Scientist: The target is dihydrofolate reductase from Alphaproteobacteria: MLNPWPSDAKFQMGDYAAKKGRASWRGKIVGWYRTDLTNLGYAIESYFEPGSVQIYPETAIEMWMPPRSD

The starting minibinder is: MSLTEKFLIIFAELIPYETMTGRRLSVRSIVEHFLALYEDEDPEELRRAIKEALHRIARERPELKKEIKDDYPEFFED

Predicted complex (target, then binder):
Amino acid sequence: MLNPWPSDAKFQMGDYAAKKGRASWRGKIVGWYRTDLTNLGYAIESYFEPGSVQIYPETAIEMWMPPRSD
Amino acid sequence: MSLTEKFLIIFAELIPYETMTGRRLSVRSIVEHFLALYEDEDPEELRRAIKEALHRIARERPELKKEIKDDYPEFFED
């Protein structure tokens, strides 16, 4: 059984997000977590290296649009 | 609560987390989470707290010792 997605989340499963600042991690949100000291955090699968996942608190990430040529 | 104790609490809660690939989170990814969470703290204080915490974890959890030393060899040098 999967836990429901938090109703207070700024991001949803499958949204594209990036680590704020000079870090280069960016990709698709594939999970969420909560700890006693972290209200909400997200697992982000790398856009450029599928299968590689990093975690960040909600306050450390921002919306990101993958580069596209339409 | 000290930064070291905060790290230890967060580590214990995140280390059993599995990604969608079924792999455990790496020690490095938990450190990156902690650094992002406490970005307003003095970087030197954060480094010292992480070093102290990783030393304690390596001692208390032998199964993680090699990974910790491989990822942060600078914390275990002379």
């Amino acid at each position: 059984m999967l836990n429901p997605w938090p109703s207070d989340a700024k991001f949803q499963m499958g949204d594209y997000a990036a680590k704020k600042g000079r870090a280069s991690w960016r990709g698709k949100i594939v999970g969420w977590y909560r700890t006693d000291l972290t209200n909400l955090g997200y697992a982000i699968e790398s856009y450029f290296e599928p299968g590689s996942v990093q975690i960040y608190p909600e306050t450390a990430i921002e919306m990101w649009m993958p580069p596209r040529s339409d | 609560m000290s930064l070291t104790e905060k790290f230890l609490i967060i580590f214990a809660e995140l280390i059993p987390y599995e990604t969608m690939t079924g792999r455990r989170l790496s020690v490095r990814s938990i450190v990156e989470h902690f650094l992002a969470l406490y970005e307003d703290e003095d970087p030197e204080e954060l480094r010292r707290a992480i070093k102290e915490a990783l030393h304690r974890i390596a001692r208390e959890r032998p199964e993680l010792k090699k990974e910790i030393k491989d990822d942060y060899p600078e914390f275990f040098e002379d």

All structures and outcomes here are predictions, with no binding measurements behind them.

What do the binder mutations H33I and L37D do?

Colleague: They bring a large predicted loss. In the binder's second helix, His33 hydrogen-bonds to target Tyr33 and Thr38, while binder Leu37 rests against target Pro57. Isoleucine cannot form those bonds, and aspartate puts charge at a hydrophobic contact. Either could matter, but the variant has no reliable placement.

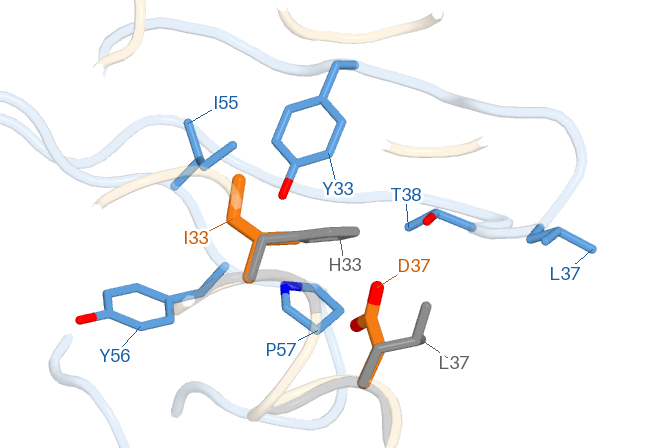
H33I and L37D overlaid on the reference pose near target Tyr33, Thr38 and Pro57, with old side chains gray, new ones orange and target residues blue. Each close-up shows one of several predicted models, with close polar atoms joined by dashes; the text follows the consensus of the predictions, so the two can differ.

Scientist: How about F7L, E13D, L14I and S29A?

Colleague: That ranks lower than the reference, still the starting design. Originally, binder Glu13 and Leu14 cover target Thr35, Ser29 meets target Gln54, and Phe7 has no stable contact. Shortening or reshaping side chains may spoil the fit, though the new contacts are uncertain.

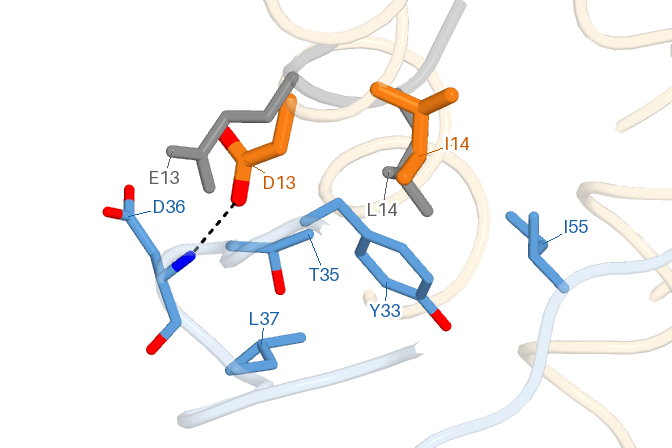
E13D and L14I beside target Tyr33, Thr35 and Asp36.

Scientist: And K65A alone?

Colleague: Essentially no change, so the reference stays. Neither lysine nor alanine at this position in the binder's fourth helix steadily touches the target.

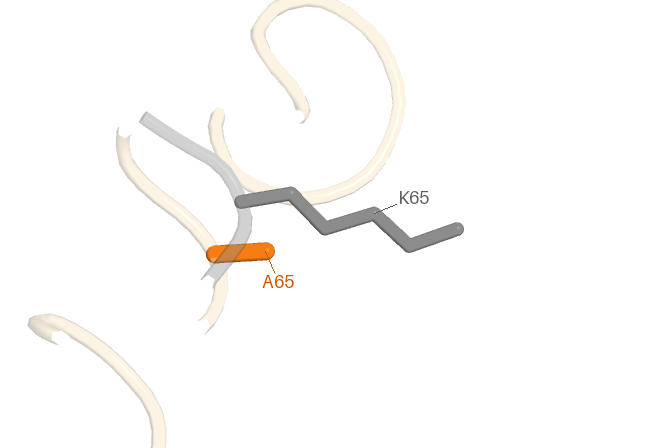
K65A, with no target residue near enough to draw.

Scientist: What happens with Y17F?

Colleague: It ranks about level and isn't kept. Tyr17, in a binder loop, grazes target Gly31, Trp32, Tyr33 and Ala43. Without the hydroxyl, the ring settles against target Tyr33, to no evident benefit.

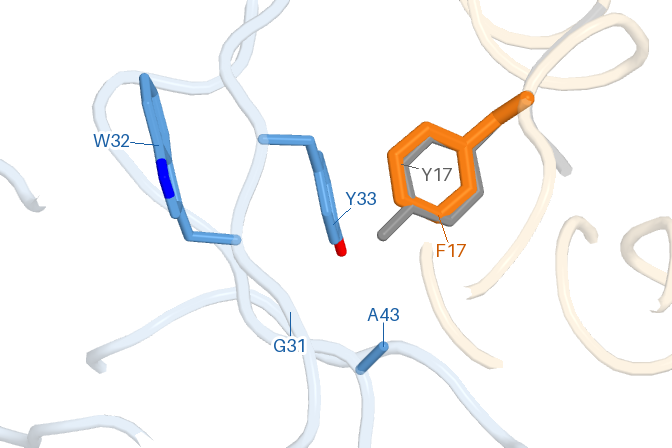
Y17F near target Gly31, Trp32, Tyr33 and Ala43.

Scientist: Suppose the step is K6I with E13L?

Colleague: The result is a predicted loss. In the binder's first helix, Lys6 leans on target Leu37 and Glu13 hydrogen-bonds to the backbone of target Asp36. Leucine removes a negative charge near that aspartate, but its side chain cannot hydrogen-bond, which may contribute. How this variant docks is unclear.

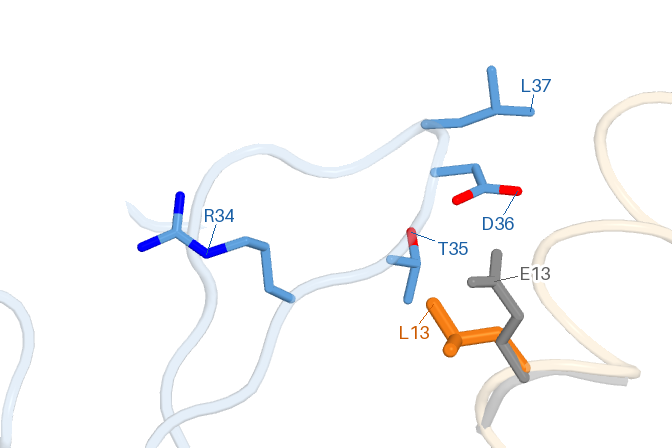
E13L overlaid on the reference pose near target Thr35 and Asp36.

Scientist: What about K6Y, I10L, E13Y and E32T?

Colleague: They rank far lower, with no dependable pose. In the reference, binder Lys6 and Ile10 contact target Leu37, Glu13 meets target Asp36, and Glu32 touches target Tyr56. Bulky tyrosines might crowd the first helix's contacts, but no mutation is isolated.

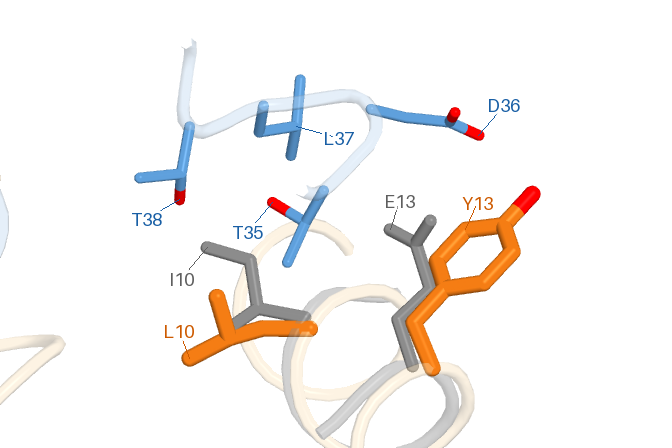
E13Y and I10L overlaid on the reference pose near target Asp36 and Leu37.

Scientist: And F7L, Y17F, H33F and A36S?

Colleague: A large predicted loss, and the docking is uncertain. Y17F was neutral alone, so suspicion falls elsewhere. Phenylalanine lacks the hydrogen-bonding nitrogens of binder His33, and serine adds polarity where binder Ala36 meets target Pro57.

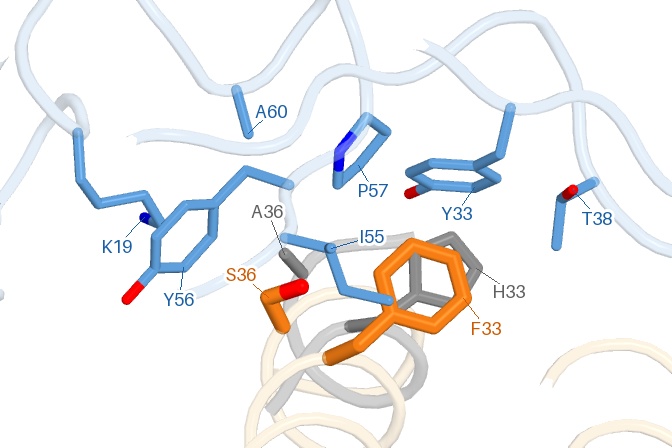
H33F and A36S near target Tyr33, Thr38 and Pro57.

Scientist: What does I9W do?

Colleague: The ranking hardly moves. Binder Ile9 touches target Leu37; tryptophan keeps that contact and also hydrogen-bonds to target Asp36. Added contact need not mean a better design, and Ile9 stays.

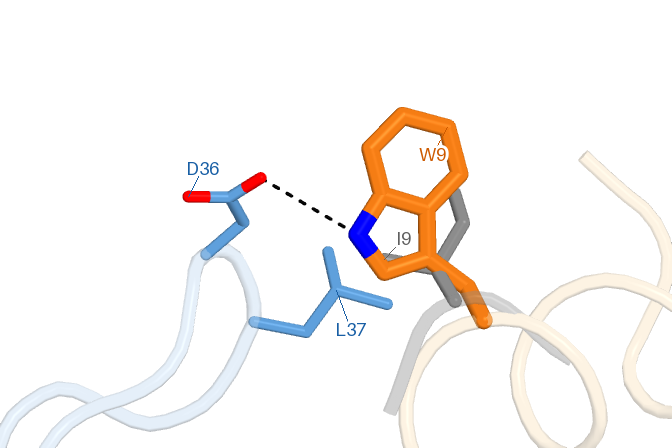
I9W beside target Asp36 and Leu37.

Scientist: And E13Q?

Colleague: That gives a large predicted gain and becomes the reference. Binder Glu13 holds a negative charge close to target Asp36, also negative. Glutamine has similar reach, preserves the contact with target Thr35 and the bond to the Asp36 backbone, and adds a hydrogen bond to the aspartate's side chain. The neutral amide probably turns repulsion into attraction.

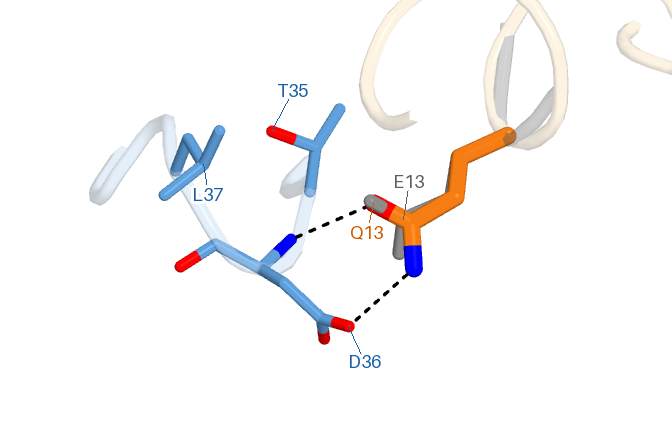
E13Q beside target Thr35, Asp36 and Leu37.

Scientist: From there, what about Q13L, Y17W, E32I and L37Y?

Colleague: The design ranks far lower and cannot be placed reliably. Leucine forfeits binder Gln13's hydrogen bonds, and tryptophan removes the hydroxyl of binder Tyr17, which now bonds to the backbone of target Trp32. Those seem likely costs, though replacing the binder's marginal Glu32 or enlarging its Leu37 beside target Pro57 could contribute.

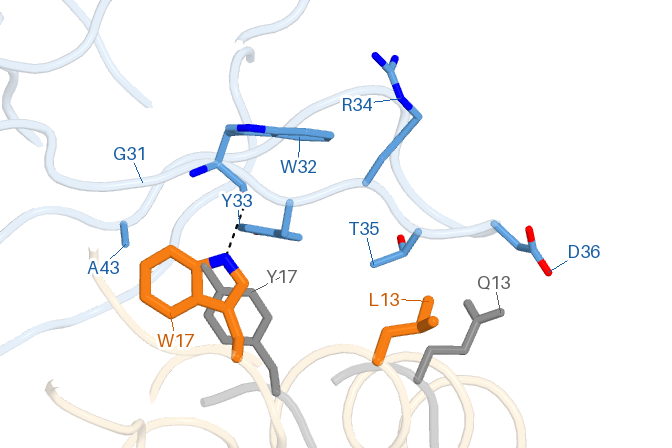
Y17W and Q13L near target Trp32, Tyr33 and Asp36.

Scientist: How do L37E and D71S fare?

Colleague: They rank higher, and both carry forward. Binder Glu37 keeps leucine's contact with target Pro57 and adds a hydrogen bond to target Thr38. Elsewhere, binder Tyr17 and Arg23 gain contact with target Trp32 and Gly51, respectively, and binder Met20 forms a backbone hydrogen bond with target Val30. Binder position 71 has no stable contact either way, so L37E is the likelier cause, though it isn't isolated.

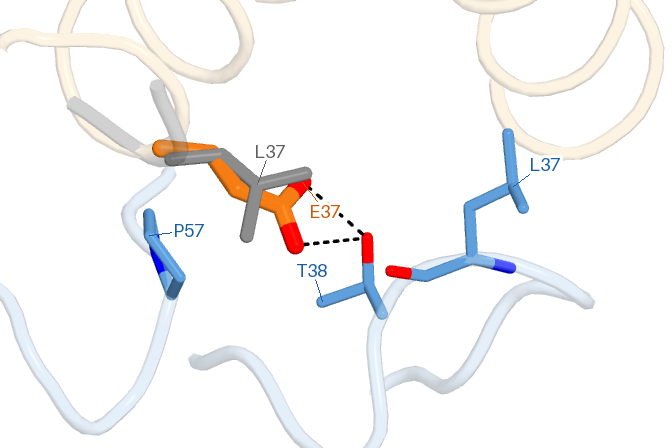
L37E near target Leu37, Thr38 and Pro57.

Scientist: What follows from I30V, E32D, Y38F and E39P?

Colleague: A predicted loss. Proline removes the salt bridge from binder Glu39 to target Lys19, and the shorter binder Asp32 only brushes target Gln54. Faint contacts from binder positions 30 and 38 disappear, as does the Met20 backbone bond. The cost may be shared.

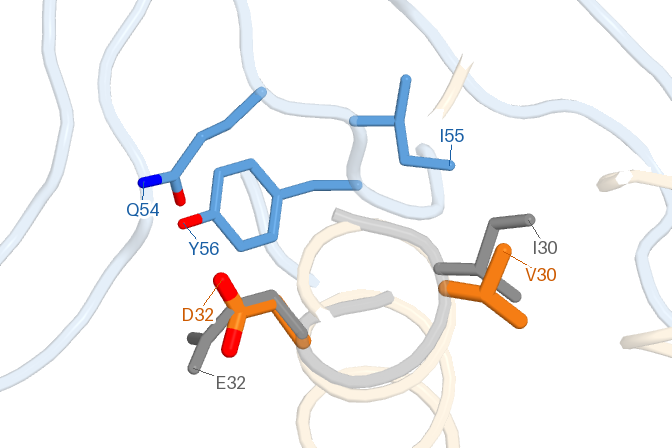
E32D and I30V near target Gln54, Ile55 and Tyr56.

Scientist: And E37V by itself?

Colleague: It ranks far lower. Valine still touches target Thr38 and Pro57 but cannot hydrogen-bond to the threonine. Binder His33 also loses contact with target Pro57, while binder Thr21 gains one with target Val30. This suggests glutamate's reach and polar tip matter here.

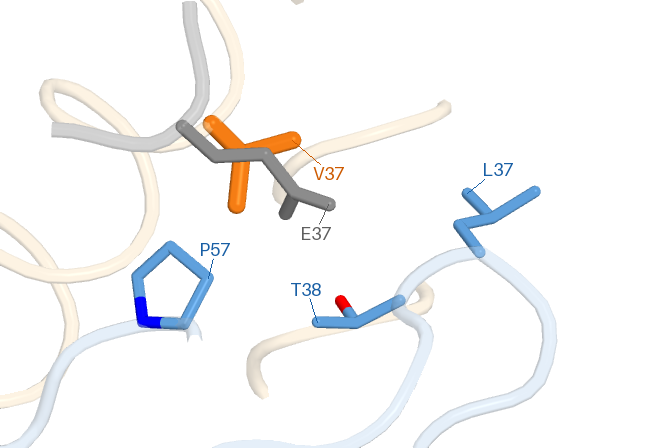
E37V beside target Thr38 and Pro57.

Scientist: What about K6R, Q13I, L25V and H33Y?

Colleague: The predicted loss is large, with no trustworthy pose. Isoleucine cannot reproduce binder Gln13's bonds to target Asp36, and tyrosine may be too long for binder His33's site. Contacts from binder Lys6 to target Leu37 and binder Leu25 to target Ile55 could suffer too.

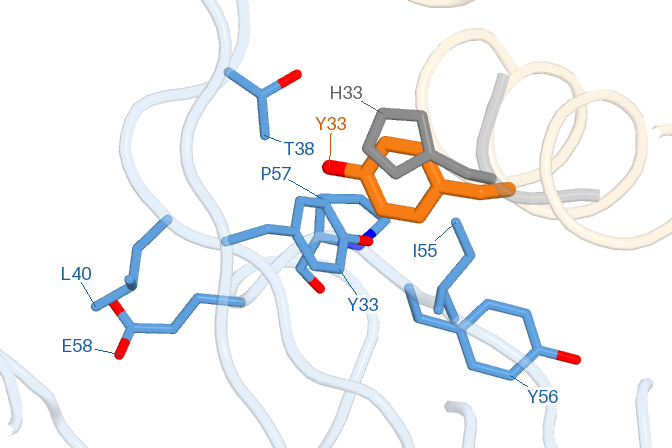
H33Y overlaid on the reference pose near target Tyr33, Thr38, Ile55 and Pro57.

Scientist: And a step with I9K, H33N, E37L and K69E?

Colleague: Far lower, despite a new salt bridge from binder Lys9 to target Asp36. Binder Asn33 still bonds to target Tyr33 but loses histidine's contact with target Pro57, and neither it nor binder Leu37 bonds to target Thr38. Losing that threonine plausibly outweighs the salt bridge. Binder position 69 stays off the interface.

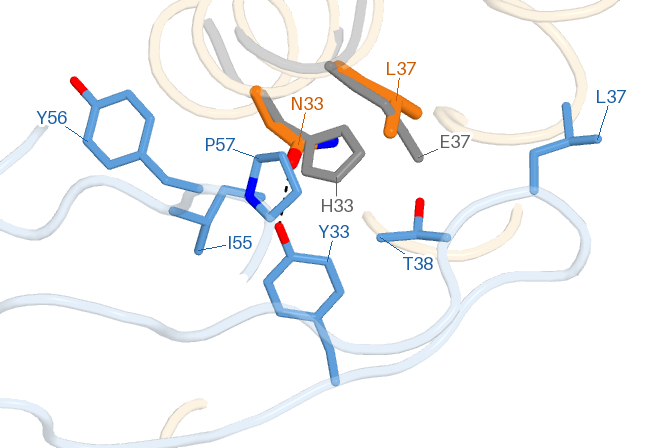
H33N and E37L near target Tyr33, Thr38 and Pro57.

Scientist: How does L25I with H33F compare?

Colleague: It produces a large predicted loss and an unresolved pose. Isoleucine reshapes the binder loop residue touching target Ile55, while phenylalanine offers a ring without histidine's bonds to target Tyr33 and Thr38. Aromatic character alone seems insufficient, although H33F isn't isolated.

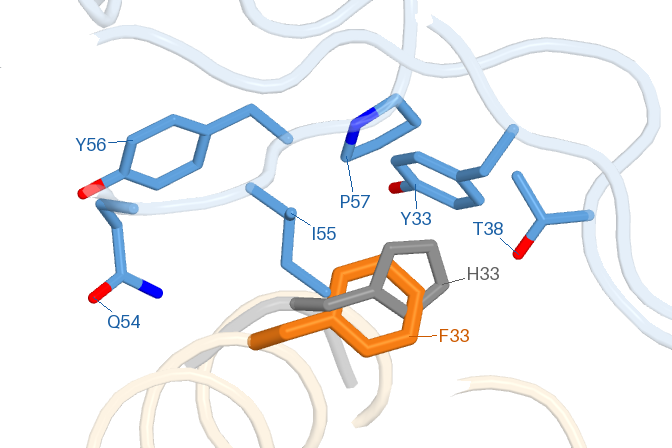
H33F near target Tyr33, Thr38 and Ile55.

Scientist: What about I9F and I30V?

Colleague: The pair ranks far lower. Binder Phe9 keeps contact with target Leu37 and adds target Asp36, and binder Val30 skims target Ile55 as isoleucine does, so local contacts don't explain it. Farther away, binder Tyr17 and Met20 lose their bonds to the target backbone, perhaps reflecting a shifted loop.

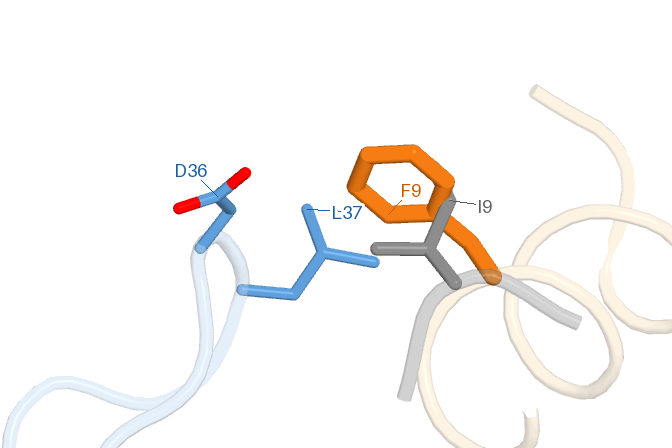
I9F beside target Asp36 and Leu37.

Scientist: And I30F alone?

Colleague: A large predicted loss. Either side chain only grazes target Ile55, yet binder Tyr17 and Met20 again lose those bonds, and Met20 parts from target Met13. Binder Ile30 may support the fold that positions this loop.

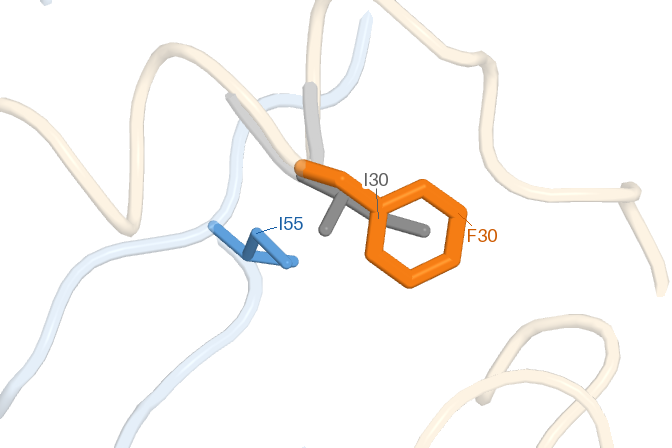
I30F beside target Ile55.

Scientist: What do A12N, T21A, L25F and S29A do?

Colleague: They rank higher and become the reference. Binder Phe25 retains leucine's contact with target Ile55 and reaches target Tyr33, while binder Ala29 sits against Ile55, which serine only brushes. Binder Asn12 and Ala21 make no stable contact. Better hydrophobic packing may explain the predicted gain, even though binder Met20 loses its hold on target Met13 and Val30, and binder Tyr17 packs less against target Trp32.

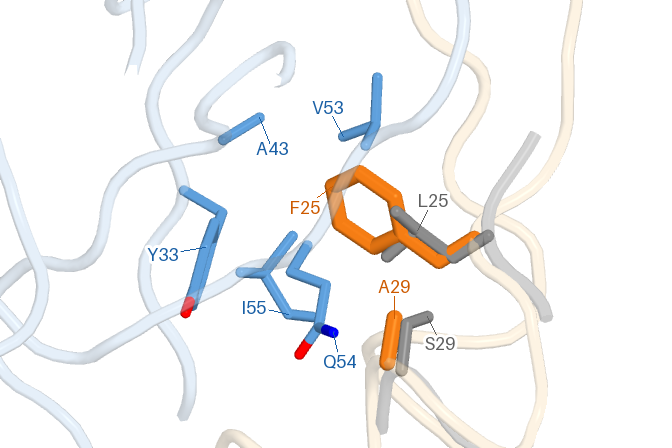
L25F and S29A near target Tyr33, Val53, Gln54 and Ile55.

Scientist: Which design is best overall?

Colleague: This one, ranking far above the start with a confidently predicted interface. It carries A12N, E13Q, T21A, L25F, S29A, L37E and D71S: MSLTEKFLIIFNQLIPYETMAGRRFSVRAIVEHFLAEYEDEDPEELRRAIKEALHRIARERPELKKEIKDSYPEFFED

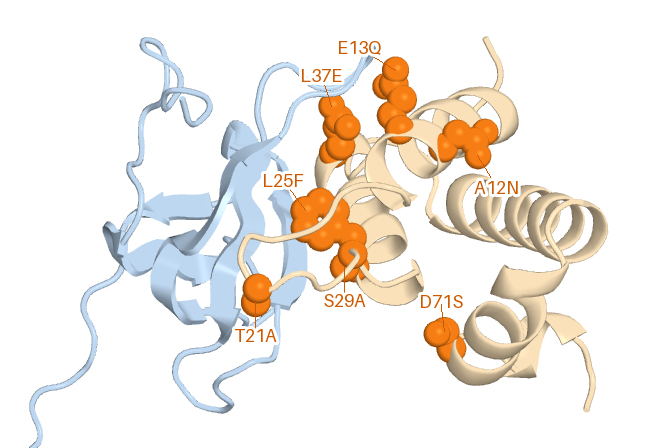
The final complex, with the target pale blue, the binder pale orange and side chains that differ from the start as orange spheres.

Scientist: So what does this target want from a binder?

Colleague: The predictions favor well-placed hydrogen bonds amid hydrophobic packing. On the binder, that means a neutral amide at position 13 for target Asp36, histidine at 33 for target Tyr33 and Thr38, and glutamate at 37 for that same threonine. Single mutations support Gln13 and Glu37. Every variant replacing His33 ranks far lower, though always with other mutations present.

For packing, they favor binder Lys6, Ile9 and Ile10 around target Leu37, binder Leu14, Tyr17 and Phe25 against target Tyr33, and small alanines at binder positions 29 and 36 against target Ile55 and Pro57, respectively.

They argue against an acidic or hydrophobic residue at binder position 13, giving up the bonds to target Thr38, and replacing binder Ile30, which appears to matter despite scarcely touching the target.